# Mutating a nanobody against a Streptomyces anti-sigma factor antagonist

The target is an anti-sigma factor antagonist from Streptomyces.

Target sequence: MTADEELDTSRPAPSVLAPAGELDMDSIGPLTAEIETALARHNSVVLDASNISFGDSMFLRLVLSTHNQGDLRIAAPSPAVTRLFRVVGADTVLRIYPTLNDALAA

Starting nanobody, numbered sequentially rather than by an antibody scheme: QVQLVESGGGLVQPGGSLRLSCAASGRTFKYISINWVRQPPGKGLEWVSGINANGDSTTYADSVEGRFTIIRDNDKKMVYLQMTSLKTEDTAVYYCAKGFHLPQIGMLDYEGQGTQVTVSS

All structures and effects on binding here are a prediction model's presumably reasonable guesses, not measurements.

## T28I, F100V and L102E

Binder T28 rests on target N43 and G70, F100 on L64, N68 and V93, and L102 on G89 and A90. Does the T28I/F100V/L102E mutant lose affinity?

Prediction: Yes, and the starting nanobody remains the working design. No reliable binding pose emerges, and no single mutation can be blamed.

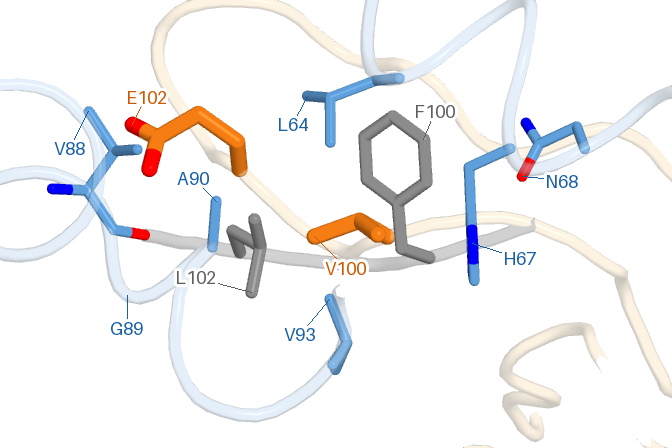
F100V and L102E are shown near target L64, G89, A90 and V93, with old side chains gray, new ones orange and target residues blue. These views use one predicted model apiece and draw its polar contacts as dashes; some don't hold up in repeat predictions, and the text doesn't count them.

## Y31F, S57N and G99Y

Binder Y31 lies against target D71 and R95, while S57 grazes target T92 and G99 grazes target N68. Does Y31F/S57N/G99Y improve, impair or maintain binding?

Prediction: It likely impairs binding, and the mutant's placement is uncertain. Tyrosine may crowd the space around the former glycine, though that mutation is not isolated.

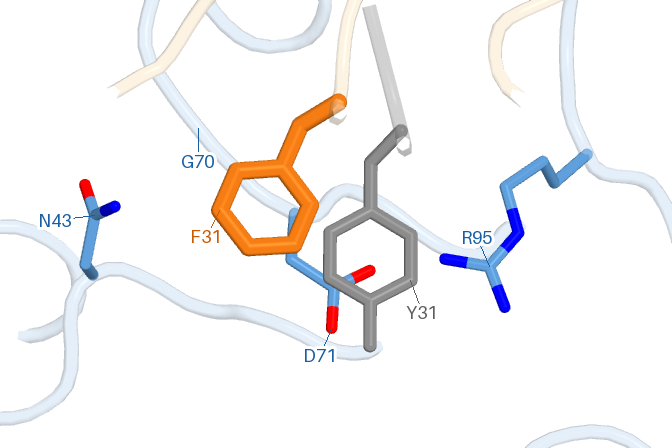
Y31F is shown with target N43, G70, D71 and R95.

## Y31N, F100Y and L102S

Binder Y31 meets target D71 and R95, while F100 and L102 cover a patch including target L64, A90 and V93. How does Y31N/F100Y/L102S fare against the working design?

Prediction: It fares worse, with no dependable pose. All three mutations add polarity, which may suit the nonpolar parts of this surface poorly.

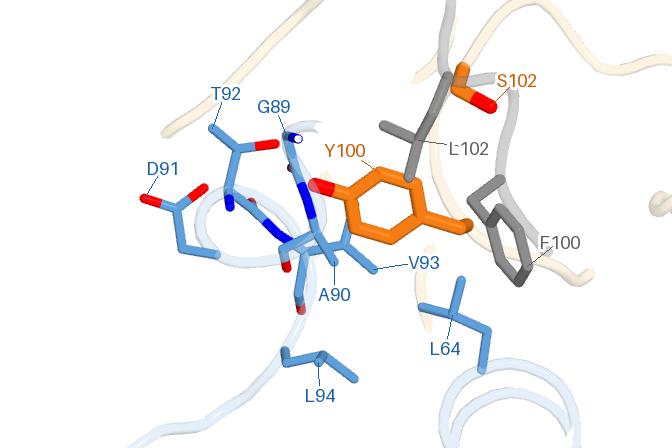
F100Y and L102S are overlaid on the earlier pose, near target L64, G89, A90 and V93.

## L102F

Binder L102 sits against the target's small G89 and A90. How does L102F stack up against the working design?

Prediction: Behind it. The mutant cannot be placed reliably, perhaps because a rigid ring fits badly so close to the target's backbone.

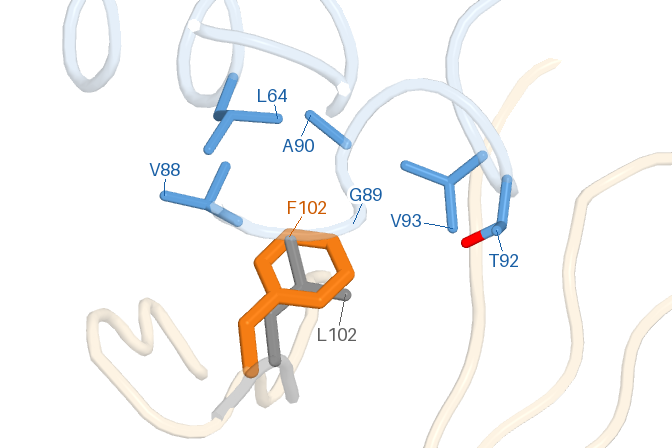
L102F is shown with target L64, G89, A90 and V93.

## I32M, S57T and I105W

Binder I32 contacts target N68, S57 brushes target T92, and I105 rests on target L60 and L64. What is the effect of I32M/S57T/I105W on binding?

Prediction: Neutral, so the working design stays. W105 spreads over the target's S57, L60, R61, L64 and V88, and T57 settles on target T92, but M32 only skims target H67, N68 and G70. Gains and losses may cancel.

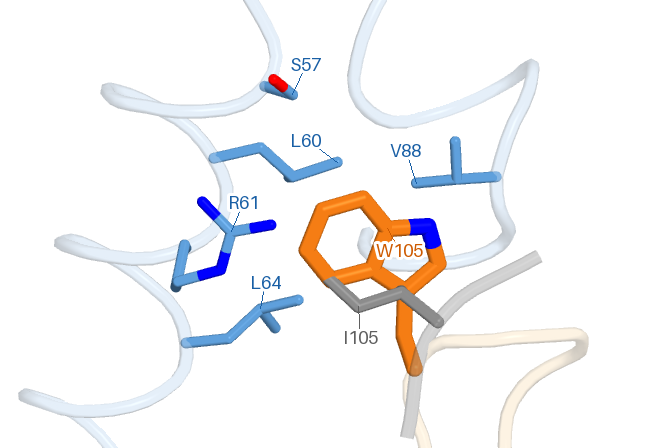
I105W is shown with target S57, L60, R61, L64 and V88.

## L102M

Say we make L102M, replacing the binder leucine that lies on target G89 and A90. Gain, loss or no real change in binding?

Prediction: Loss, with no trustworthy pose. Methionine and phenylalanine are both hydrophobic, so leucine's branched shape probably matters too.

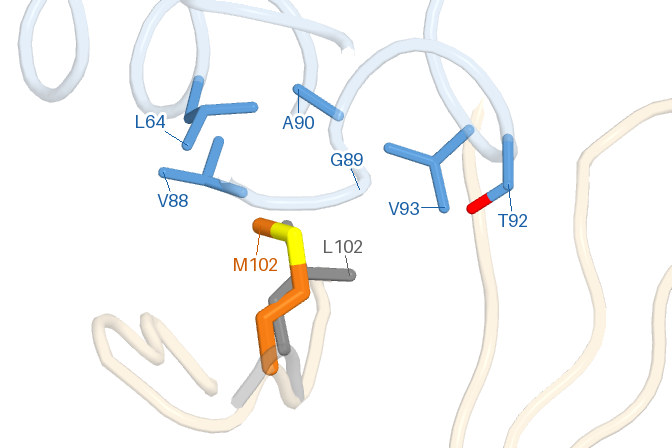
L102M is shown with target L64, G89, A90 and V93.

## F100E

Binder F100 touches target L64, N68 and V93. Does the F100E mutant lose affinity?

Prediction: Yes, affinity is lost and the pose is uncertain. Burying a charge between the target's leucine and valine probably strips away its water with little compensation.

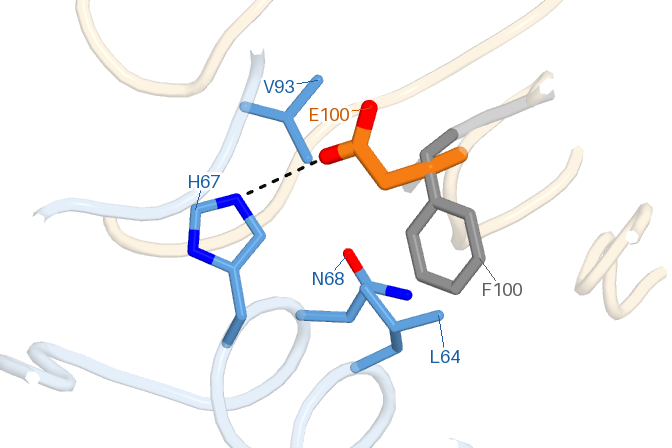
F100E is shown with target L64, H67, N68 and V93.

## Y31F and S57H

Binder Y31 leans on target D71 and R95, and S57 just reaches target T92. Does Y31F/S57H improve, impair or maintain binding?

Prediction: It likely improves binding, and this mutant becomes the working design. F31 keeps both contacts without the hydroxyl, while H57 lies more fully against target T92. Either mutation could be responsible. The earlier setback with Y31F probably involved its companion mutations.

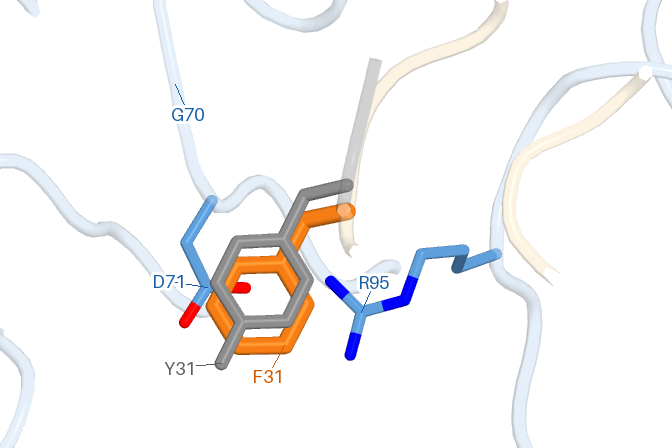
Y31F is shown with target G70, D71 and R95.

## F100V

Binder F100 still spans target L64, N68 and V93. How does F100V fare against the working design?

Prediction: It fares far better and is carried forward. V100 keeps target L64 and V93 but releases N68. Binder N52 gains contact with target V93, and binder M107 with target L64, suggesting that the smaller side chain lets its neighbors settle closer. The first mutant's loss thus more plausibly reflects T28I or L102E, though the background differs.

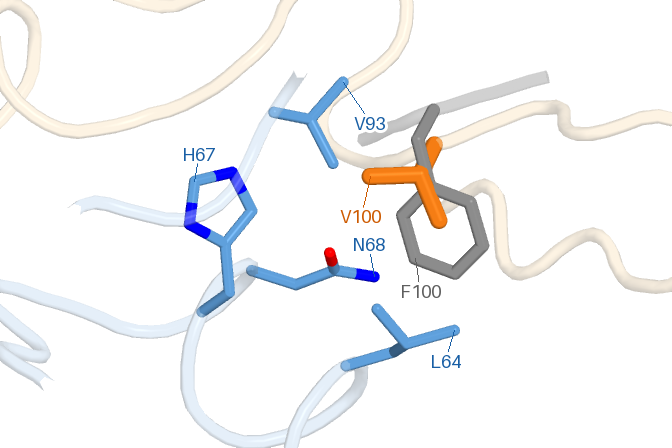
F100V is shown with target L64, H67, N68 and V93.

## T28N, L102W and L108E

Binder T28 contacts target N43 and G70, L102 contacts target G89 and A90, and L108 has no lasting partner. How does T28N/L102W/L108E compare with the working design?

Prediction: It falls behind and adopts a different pose. W102 meets target V93 and makes a backbone hydrogen bond with target N68. N28 grazes target A106, and E108 stays unengaged. Tryptophan may be too large for leucine's site.

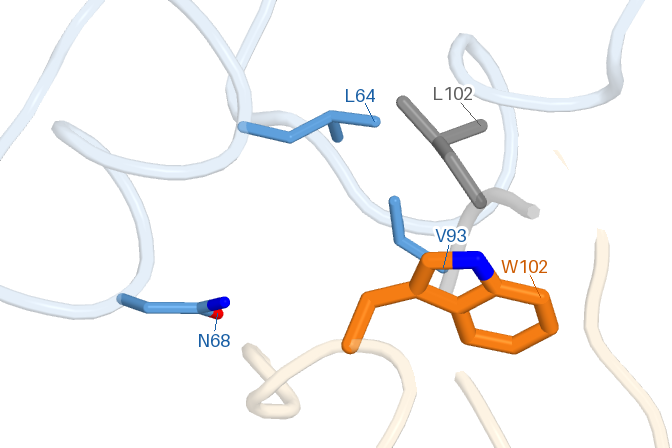
L102W is shown near target L64, N68 and V93, with the old binder overlaid on the new pose.

## F31W and N52Q

Binder F31 rests on target D71 and R95, while N52 touches target V93 and hydrogen-bonds to the backbone of target T92. What is the effect of F31W/N52Q on binding?

Prediction: Strongly negative. Both new residues keep those contacts, but binder H57 loses target T92. The extra bulk may disturb the fit, though the contacts hardly explain so large a drop.

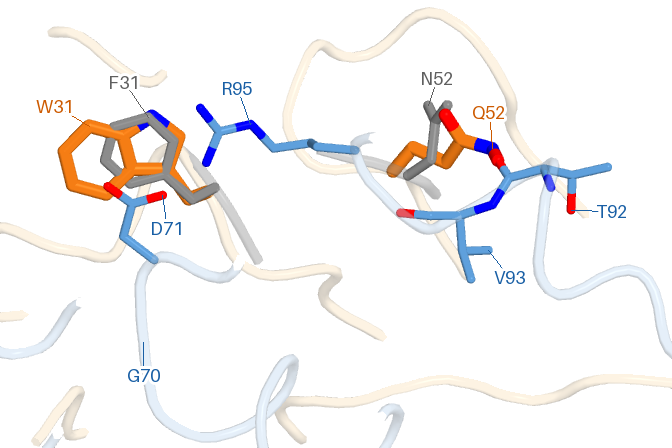
F31W and N52Q are shown with target D71, T92, V93 and R95.

## S33N and M107T

Binder S33 hydrogen-bonds to target H67. Binder M107 lies along target R61, L64 and S65, with a backbone hydrogen bond to N68. Does S33N/M107T bring a gain, a loss or no real change?

Prediction: A large loss. N33 keeps the H67 bonds, and target V93 gains binder N33 and L102 while losing N52. T107 only brushes target L64 and N68, so losing methionine's reach is a plausible, unisolated cause.

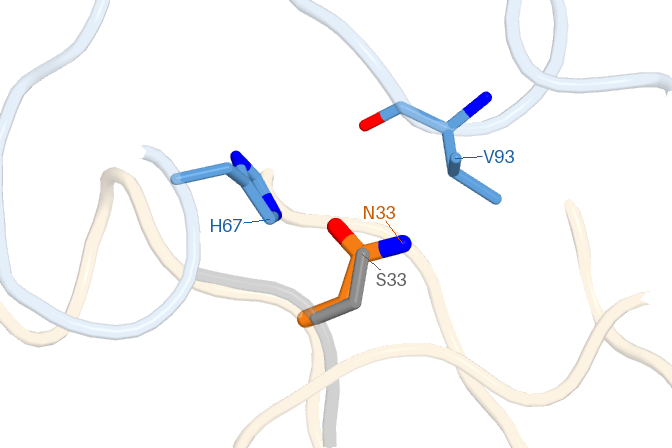
S33N is shown with target H67 and V93.

## F31K

The binder's F31 ring lies against target D71 and R95. Does the F31K mutant lose affinity?

Prediction: Yes, a great deal, and no convincing pose remains. Lysine could in principle pair with D71, but it lacks a flat packing face and may be repelled by R95.

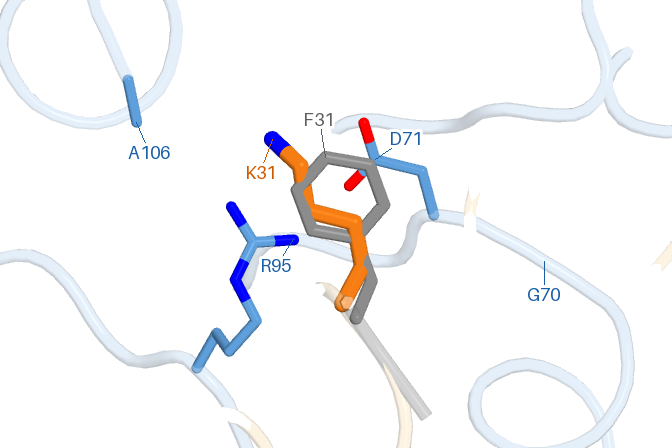
F31K is shown with target G70, D71, R95 and A106.

## F31L, N52G and V100I

Binder F31 contacts target D71 and R95, N52 contacts target T92 and V93, and V100 contacts target L64 and V93. Does F31L/N52G/V100I improve, impair or maintain binding?

Prediction: It likely impairs binding severely, leaving the pose unresolved. The missing ring, the loss of asparagine's hydrogen-bonding group or added bulk at position 100 could each contribute.

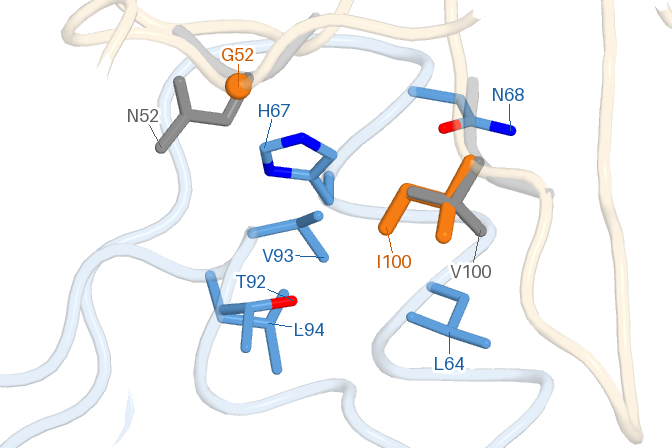
V100I and N52G are shown with target L64, T92 and V93.

## P103I, I105T and M107E

Binder P103 skims target V88, while I105 and M107 together cover target L60, R61, L64 and S65. How does P103I/I105T/M107E fare against the working design?

Prediction: It fares far worse and has no reliable placement. The target's helix probably favors hydrophobic cover over polar replacements, and removing proline may also loosen the binder's loop.

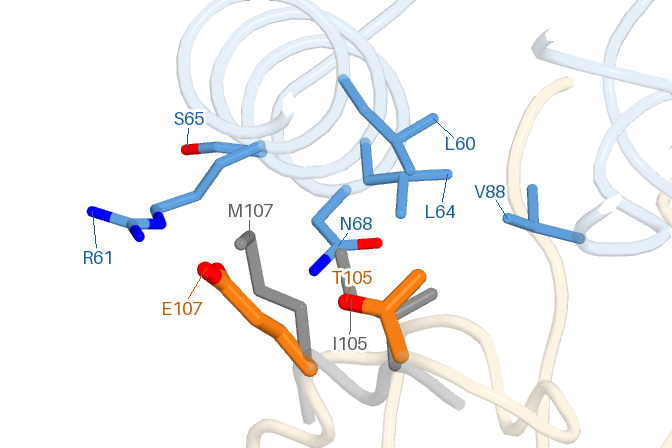
M107E and I105T are shown with target L60, R61, L64 and S65.

## I32D, S33T and V100P

Binder I32 touches target N68, S33 hydrogen-bonds to target H67, and V100 sits on target L64 and V93. How does I32D/S33T/V100P stack up against the working design?

Prediction: Far behind it, without a credible pose. Aspartate may bury a charge, and proline may distort the loop, but the effects cannot be separated.

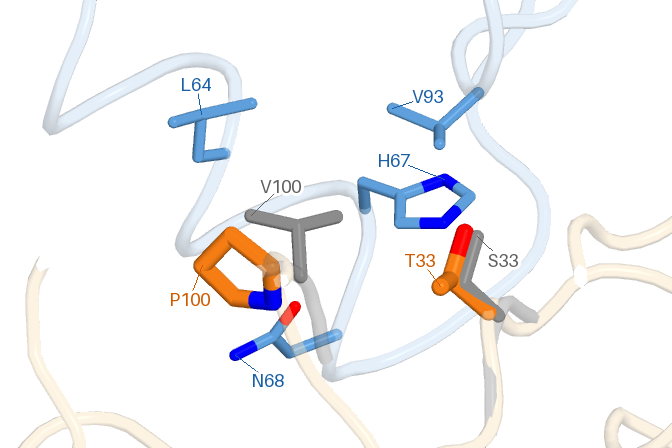
V100P and S33T are overlaid on the earlier pose, near target L64, H67, N68 and V93.

## A53S

Binder A53 has no consistent contact with the target. What is the effect of A53S on binding?

Prediction: Neutral. The working design is unchanged. S53 just reaches target R95, probably too lightly to matter.

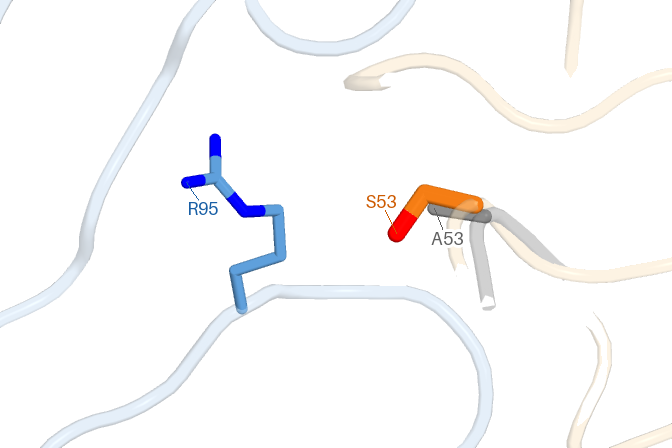
A53S is shown with target R95.

## S33T, A53S and Q104F

Binder S33 rests against and hydrogen-bonds to target H67, while A53 and Q104 lack steady partners. Say we make S33T/A53S/Q104F. Gain, loss or no real change?

Prediction: Gain, and all three join the working design. T33 keeps the hydrogen bonds but not the packing, S53 grazes target R95, and F104 stays unengaged. Binder N52 loses target V93. These contacts do not explain the gain, but S33T is evidently tolerated here.

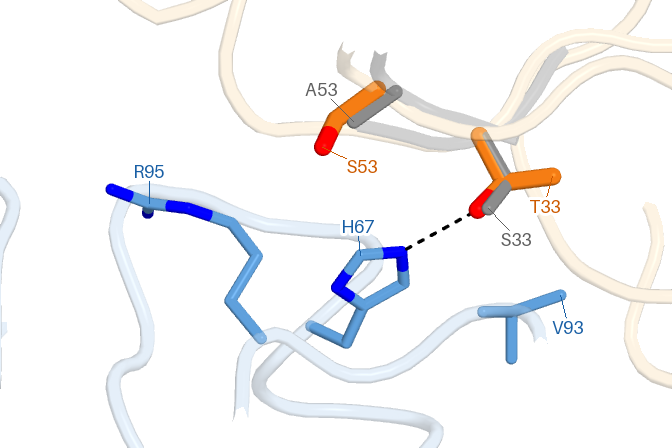
S33T and A53S are shown with target H67, V93 and R95.

## N54D, D56S and G106I

Binder N54, D56 and G106 make no lasting target contacts. Does the N54D/D56S/G106I mutant lose affinity?

Prediction: No, it gains affinity, and all three are kept. None of the new residues touches the target steadily, but binder N52 recovers its hydrogen bond to the backbone of target T92. The benefit may come indirectly, through loop shape.

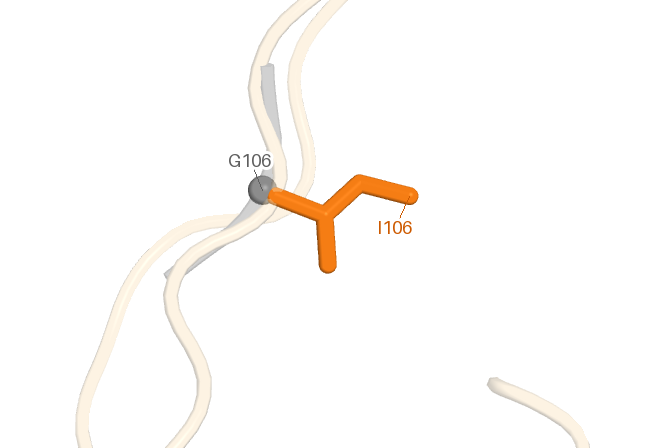
G106I is shown with no target residue close enough to draw.

## What this target wants from a binder

The best design overall carries Y31F, S33T, A53S, N54D, D56S, S57H, F100V, Q104F and G106I, and is predicted to bind far better than the starting nanobody.

Final sequence: QVQLVESGGGLVQPGGSLRLSCAASGRTFKFITINWVRQPPGKGLEWVSGINSDGSHTTYADSVEGRFTIIRDNDKKMVYLQMTSLKTEDTAVYYCAKGVHLPFIIMLDYEGQGTQVTVSS

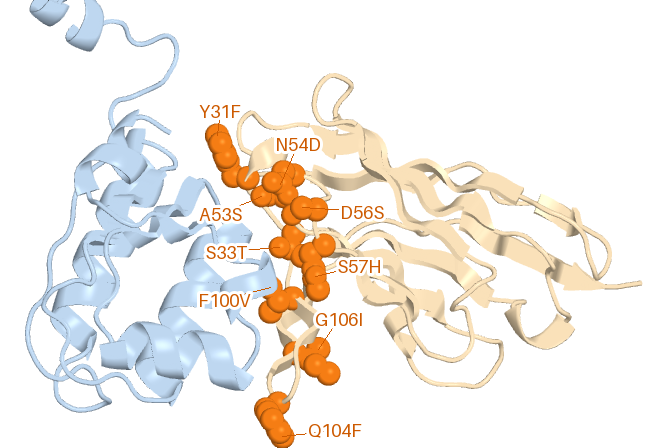
The final complex is shown with the target pale blue, the binder pale orange and the mutated side chains as orange spheres.

The predictions favor well-fitted hydrophobic side chains around target L64, which binder V100, L102, I105 and M107 all touch. Compact valine at 100, also meeting target V93, gives the clearest single gain. Position 102 favors leucine against target G89 and A90. I105 and M107 cover the target's helix, and a mutant with tryptophan at 105 brings no net benefit despite wider contact.

Around this core, the predictions favor a ring such as phenylalanine at binder 31 against target D71 and R95, and serine or threonine at 33 to hydrogen-bond with target H67. Binder N52 and H57 engage target T92, while T28 rests on target N43 and G70, though none of these three is tested alone.

They disfavor glutamate at binder 100, lysine at 31, and phenylalanine or methionine at 102. Less directly, they argue against polar replacements at 105 and 107. Loop positions without steady target contact remain worth varying, since changes there can also improve predicted binding.